The starting design is a three-helix minibinder that lays its first and third helices against a TetR/AcrR family transcriptional regulator C-terminal domain-containing protein from Kocuria.

Target sequence: MSYWDHRKPVHRTRAVDDLFDLGLDHALGADPAVRHAVDTCELTGLMLAYHAHLTRHGWACLVIGMRAPRGPHYLRLSERMIALLDELGAPDPLSAAYTLATFTLGSALTQPMAPFERAAPVDAEIAPRYARLHTEHPVDTDAVFRSGLTALTRTALTRDDTDGAGHGGARQGPR

Starting binder: GALTIEMMRDVTEQVKDILDPDEFNKAMDGIQAKYNQAADDSDDPVEKDQYKRSGEQLRDLSDIIFEVIQELEAAE

Predicted complex (target, then binder):
Amino acid sequence: MSYWDHRKPVHRTRAVDDLFDLGLDHALGADPAVRHAVDTCELTGLMLAYHAHLTRHGWACLVIGMRAPRGPHYLRLSERMIALLDELGAPDPLSAAYTLATFTLGSALTQPMAPFERAAPVDAEIAPRYARLHTEHPVDTDAVFRSGLTALTRTALTRDDTDGAGHGGARQGPR
Amino acid sequence: GALTIEMMRDVTEQVKDILDPDEFNKAMDGIQAKYNQAADDSDDPVEKDQYKRSGEQLRDLSDIIFEVIQELEAAE
């Protein structure tokens, strides 16, 4: 149903916050790489497409971080992420999805600022290791994202308590 | 960053309730002109580039919201 609140029966008057929610979902629905990834990609491909989308639309990171999006494209993306983590055997697919999504948002929001971060001086008297490494080589932000995604996915799939019952093991009892 | 949050606040303040796409575009053009002027007025290269990037984000956001407003009007 596409009806608005009866107190606002026409969409001539809209709060800008509603437009941010609609804009986020419109942008997700219009992104062919995201649509393809939701339909066909494994977890890494899905997260890479999502990361690229958010890097291009930095304002979307703020909408997601400050609001609870519930548009259909955002929900399909979220459902696919959770489903893939569930299929991989994550003991808590929802928390795993939050972990990966949060990392993806943080990386996408900060990655475009990497050139400015590189140019900003580091006070070597306060931070000598940072200052030295900062000037020795650039950080490859795409490689950092992929590496972090891999590590966080592995952590999300791992049971961290051998005394507890788990879903991933073939054996759950004592020997 | 902080300038992206400021950009979204400026959009909120200038365009609380939009009745049509032309009014929305005019408001967005006004904010864009402010960012262009702020970049021109700054003598800090980092700050100038931050205003430029905020303007790019504003343009991207405004293009998307313009399409949304047009779709809502077409559904009338």

From helix 1, Met8 rests on the target's Phe20, Trp59 and Leu62. From helix 3, Leu61, Ile64, Ile65 and Val68 cover a largely nonpolar surface, while Asp60 and Glu67 supply hydrogen bonds. Every structure and binding verdict here comes from computation, not measurement.

## Candidate 1: Val11Ile and Ile64Gln

With Val11Ile and Ile64Gln, the binder is predicted to bind worse. Position 11 stays against the target's Phe20. Gln64 keeps isoleucine's neighbours and hydrogen-bonds to target His26, but the binder shifts and its Gln57 loses hydrogen bonds to the target backbone. Burying an amide may be costly, though either mutation could be responsible.

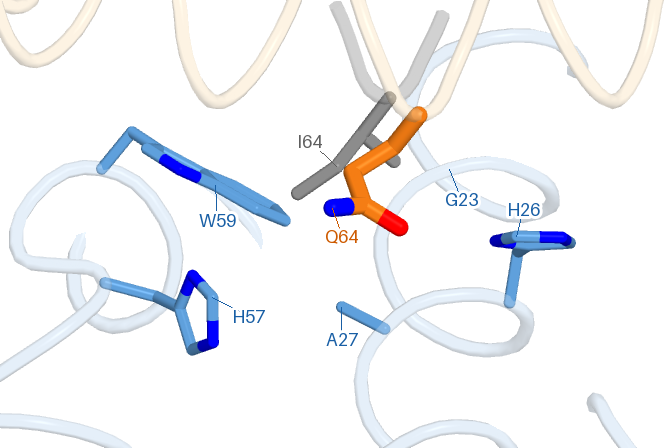
Ile64Gln beside target Gly23, His26, Ala27 and Trp59, with the old side chain gray, the new orange and target residues blue. Only one of the repeated predictions is pictured each time, with dashes for its possible hydrogen bonds; the text goes by what most predictions agree on, which may be fewer bonds.

## Candidate 2: Glu67Pro

Modelled with the target, the Glu67Pro variant seems a weaker binder. Glu67 leans on and hydrogen-bonds to target His26, which proline only grazes. Lacking a backbone NH, proline probably also strains helix 3.

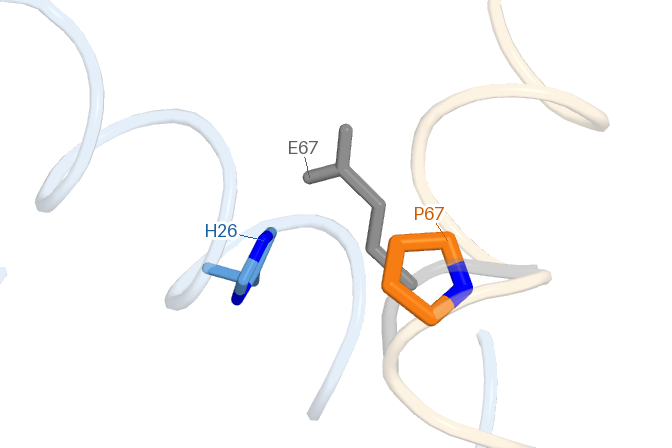
Glu67Pro beside target His26.

## Candidate 3: Leu19Arg

Carrying Leu19Arg, the binder improves in predicted binding and becomes the running best. This loop leucine only brushes the target's Arg12 and Thr13, and arginine finds no lasting partner. The binder repositions, but the contacts do not explain the gain.

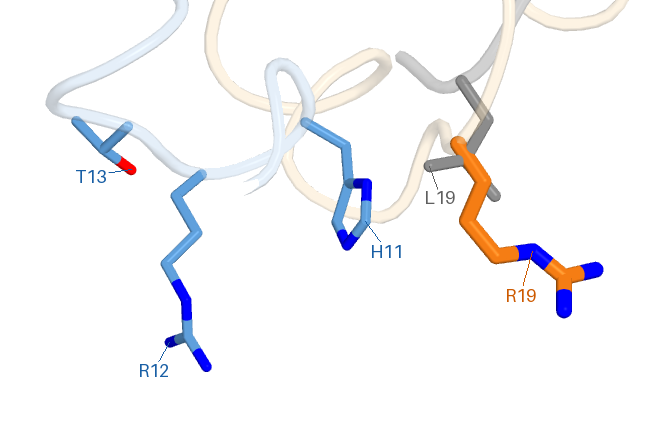
Leu19Arg with target His11, Arg12 and Thr13.

## Candidate 4: Val46Pro and Leu61Asp

The Val46Pro and Leu61Asp variant is computed to engage far less strongly than the running best. Val46 had touched target Phe116, and Leu61 target Phe20 and Trp59; now the binder cannot be placed reliably. A proline in helix 3 and a carboxylate against aromatic rings are both plausible causes.

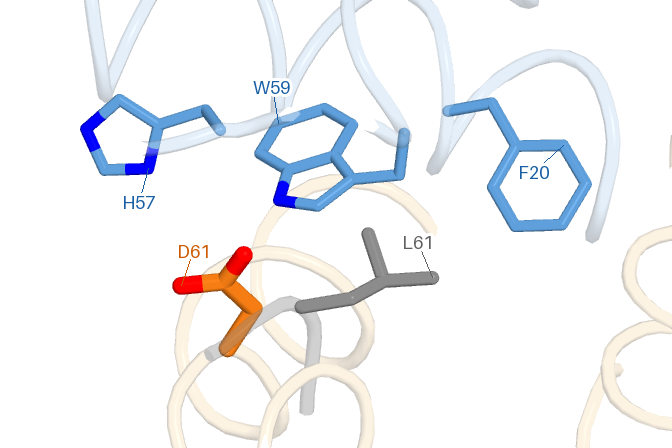
Leu61Asp, overlaid on the earlier pose, with target Phe20, His57 and Trp59.

## Candidate 5: Lys16His and Ile64Asn

Lys16His and Ile64Asn leave a weaker predicted binder. His16, in a loop, gains contact with target Val16, but Asn64 loses the target's Gly23 and His26, sitting against Ala27 and Trp59 as the binder moves. As with glutamine, an amide may suit this site poorly.

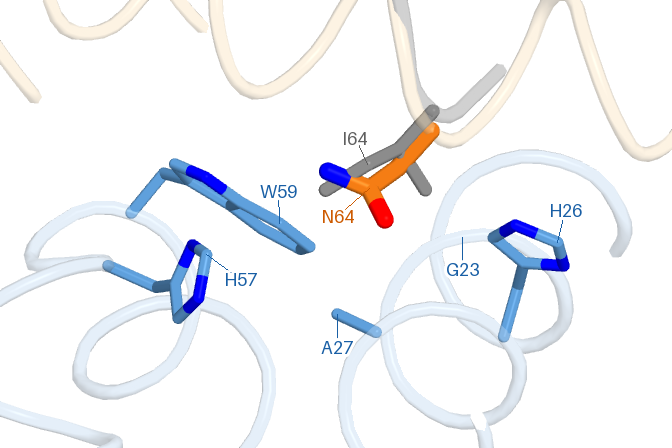
Ile64Asn with target Gly23, His26, Ala27 and Trp59.

## Candidate 6: Asp17Glu and Ile69Arg

Asp17Glu and Ile69Arg are expected to weaken the complex. The binder's loop position 17 has no stable partner either way. Arg69 still lies on target Leu19, with the binder displaced, and a charged side chain is probably a poorer match for that leucine.

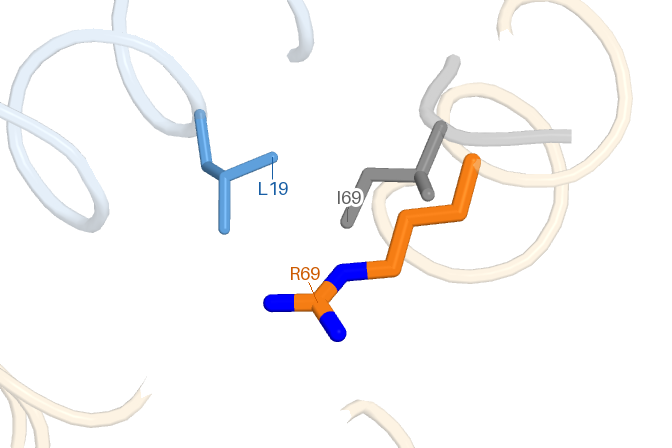
Ile69Arg beside target Leu19.

## Candidate 7: Arg53Gln

With Arg53Gln, the binder is predicted to bind about equally well, so the running best stands. Arg53, on helix 3, rests against target Pro112 and hydrogen-bonds to its backbone, whereas glutamine merely skims that region. The bond apparently adds little, perhaps because water competes for it.

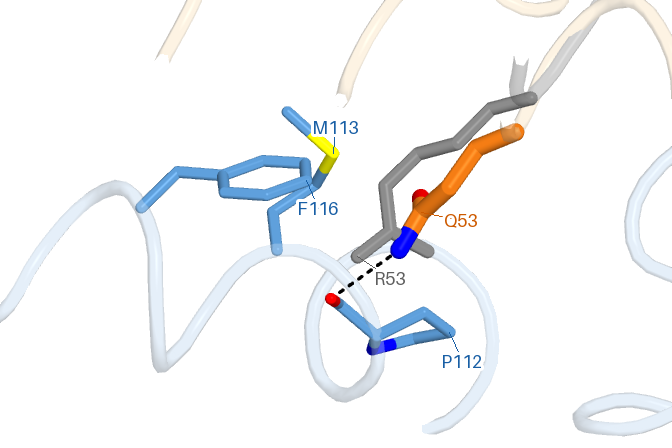
Arg53Gln with target Pro112, Met113 and Phe116.

## Candidate 8: Met8Asn and Arg53Leu

In the modelled complex, the Met8Asn and Arg53Leu variant looks a far weaker binder. Asn8 keeps target Leu62 but loses Phe20 and Trp59, while Leu53 trades a hydrogen bond for nonpolar contact with target Pro112 and Phe116. Since position 53 tolerates glutamine, losing methionine's long hydrophobic reach is the likelier cause.

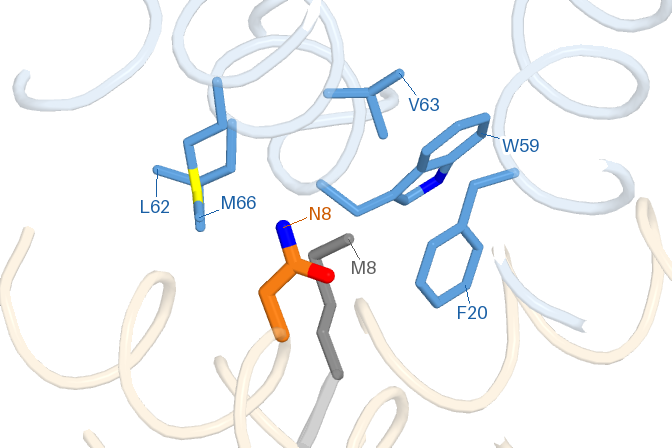
Met8Asn with target Phe20, Trp59 and Leu62.

## Candidate 9: Asn25Arg and Asp49Ala

Carrying Asn25Arg and Asp49Ala, the binder improves in computed binding, and both are kept. Position 25, on helix 2, has no consistent target contact. Unlike the aspartate, Ala49 nestles against target Met113 and Phe116, and the repositioned binder brings Met8 onto target Met66. Removing a charge may let helix 3 approach this hydrophobic patch, though neither mutation is tested alone.

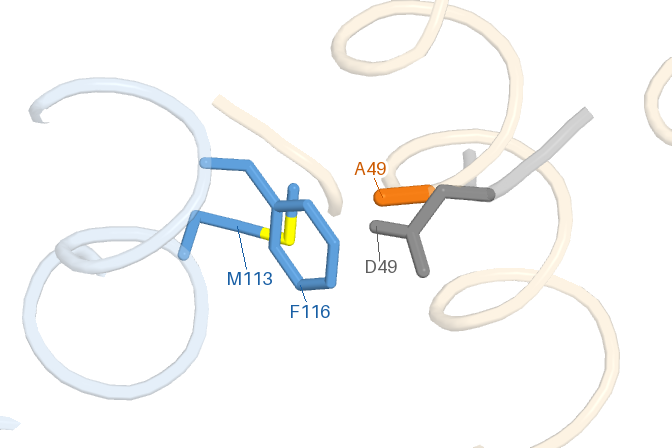
Asp49Ala beside target Met113 and Phe116.

## Candidate 10: Ile65Ser and Glu76Pro

The Ile65Ser and Glu76Pro variant is predicted to engage less strongly than the running best. Ile65 spans the target's Leu19 and Phe20, while serine reaches only Leu19. Terminal position 76 holds no firm contact before or after, so lost hydrophobic coverage seems the better explanation.

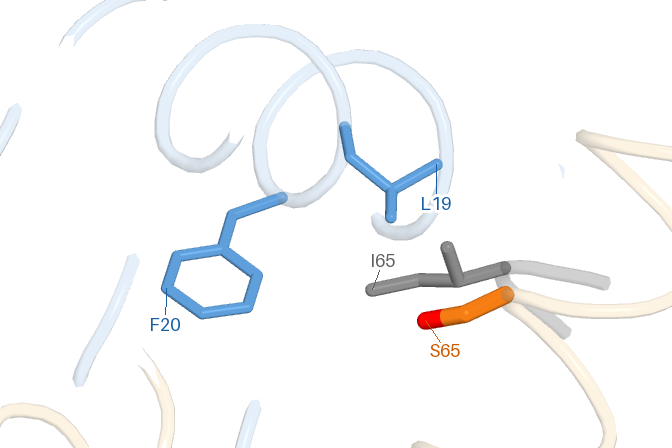
Ile65Ser with target Leu19 and Phe20.

## Candidate 11: Asp60Glu

Asp60Glu leaves a much weaker predicted binder. Both acids hydrogen-bond to the target's His57 and Trp59, but glutamate leans on the histidine instead of the tryptophan, and binder Ile64 loses target Ala27. The extra methylene may spoil a close fit, although such modest changes hardly explain so large a loss.

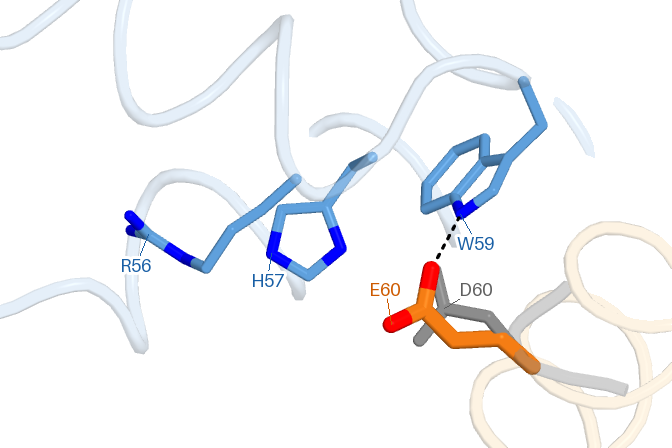
Asp60Glu with target Arg56, His57 and Trp59.

## Candidate 12: Thr12Glu and Ile64Val

Thr12Glu and Ile64Val are expected to strengthen the complex, and both carry forward. Thr12, on helix 1, scarcely reaches the target; Glu12 lies on its Phe20 and forms a salt bridge with its Arg67, despite the like charge of target Asp18 nearby. Val64 preserves isoleucine's contacts with less bulk, and binder Leu3 and Ile5 gain contacts as the pose adjusts. Either mutation could be helping.

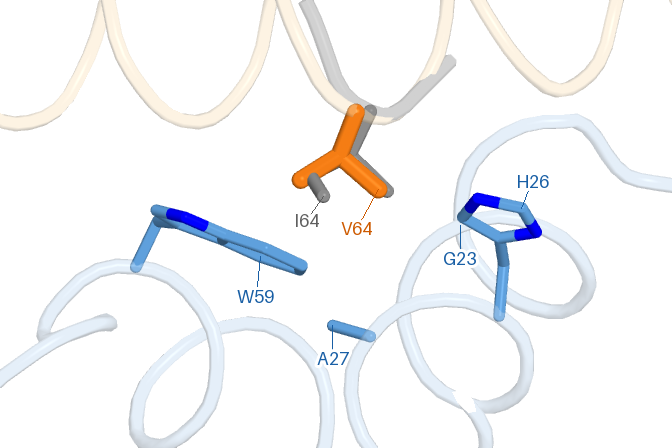
Ile64Val with target Gly23, His26, Ala27 and Trp59.

## Candidate 13: Glu12Lys

With Glu12Lys, predicted binding is about the same, and glutamate stays. Lysine swaps the salt bridge to target Arg67 for one to target Asp17, and lies along the target's Val16, Phe20 and Met66. With both charges within reach, this site seems to accept either sign.

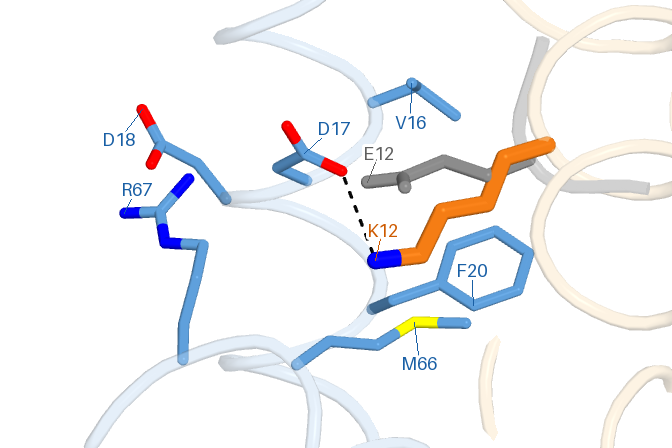
Glu12Lys with target Val16, Asp17, Phe20, Met66 and Arg67.

## Candidate 14: Gln57Arg

Modelled in the complex, the Gln57Arg variant appears a far weaker binder. Gln57 sits lightly by target Gly58 and Trp59; arginine presses on that glycine and hydrogen-bonds to the backbone of target Leu109. The binder shifts and helix 1 rearranges its contacts, suggesting that accommodating arginine costs more than the bond repays.

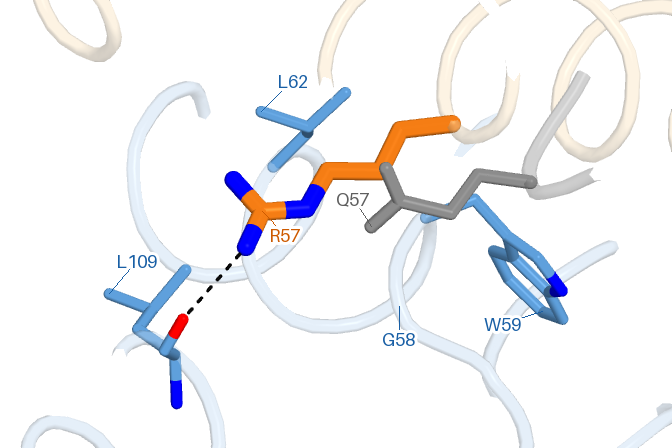
Gln57Arg with target Gly58, Trp59 and Leu109.

## Candidate 15: Glu12His and Ile69Leu

Carrying Glu12His and Ile69Leu, the binder improves in predicted binding and becomes the running best. His12 keeps target Phe20 and gives up the salt bridge, but hydrogen-bonds to target Asp18, plausibly relieving glutamate's repulsion. Leu69 meets target Leu19 as isoleucine does and may also contribute.

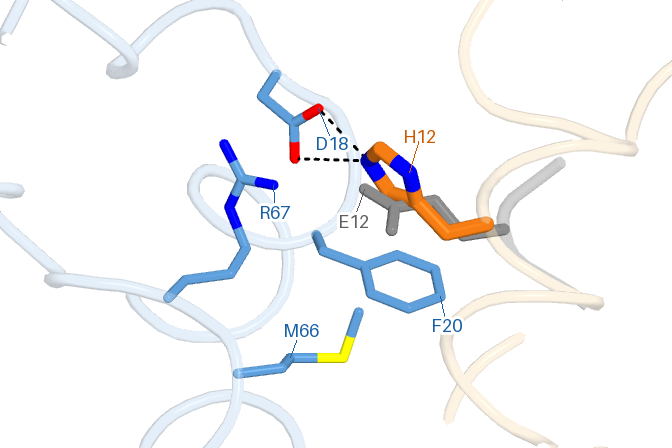
Glu12His with target Asp18, Phe20 and Arg67.

## What the predictions favor

Candidate 15 is the overall best, predicted to bind far better than the start, with a confidently modelled interface. It carries Thr12His, Leu19Arg, Asn25Arg, Asp49Ala, Ile64Val and Ile69Leu, and its Arg19 now hydrogen-bonds to the backbone of target Asp17.

Final binder: GALTIEMMRDVHEQVKDIRDPDEFRKAMDGIQAKYNQAADDSDDPVEKAQYKRSGEQLRDLSDVIFEVLQELEAAE

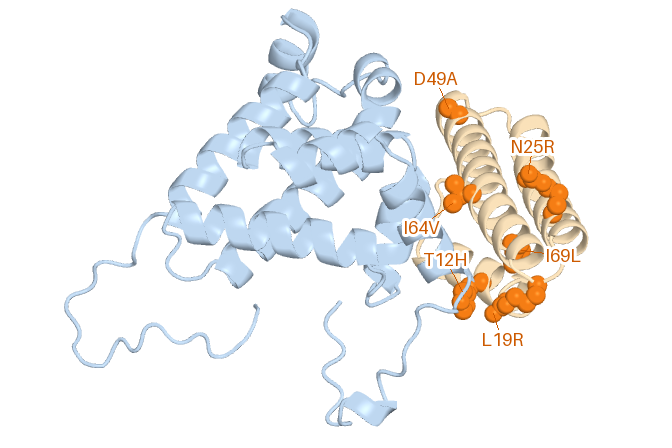
The final complex, target pale blue and binder pale orange, with side chains that differ from the start as orange spheres.

The predictions favor a hydrophobic centre, with binder Met8, Leu61, Val64, Ile65 and Leu69 covering the surface around the target's Leu19, Phe20 and Trp59. Around it, they favor aspartate at 60 for target His57 and Trp59, glutamate at 67 for target His26, and probably histidine at 12 for target Asp18 and alanine at 49 for target Phe116. Position 53 can spare its hydrogen bond.

They disfavor polar or charged residues at binder positions 8, 61, 64, 65 and 69, although that evidence comes entirely from paired mutations. The clearest things to avoid, each tested alone, are proline at 67, arginine at 57 and the longer acid at 60.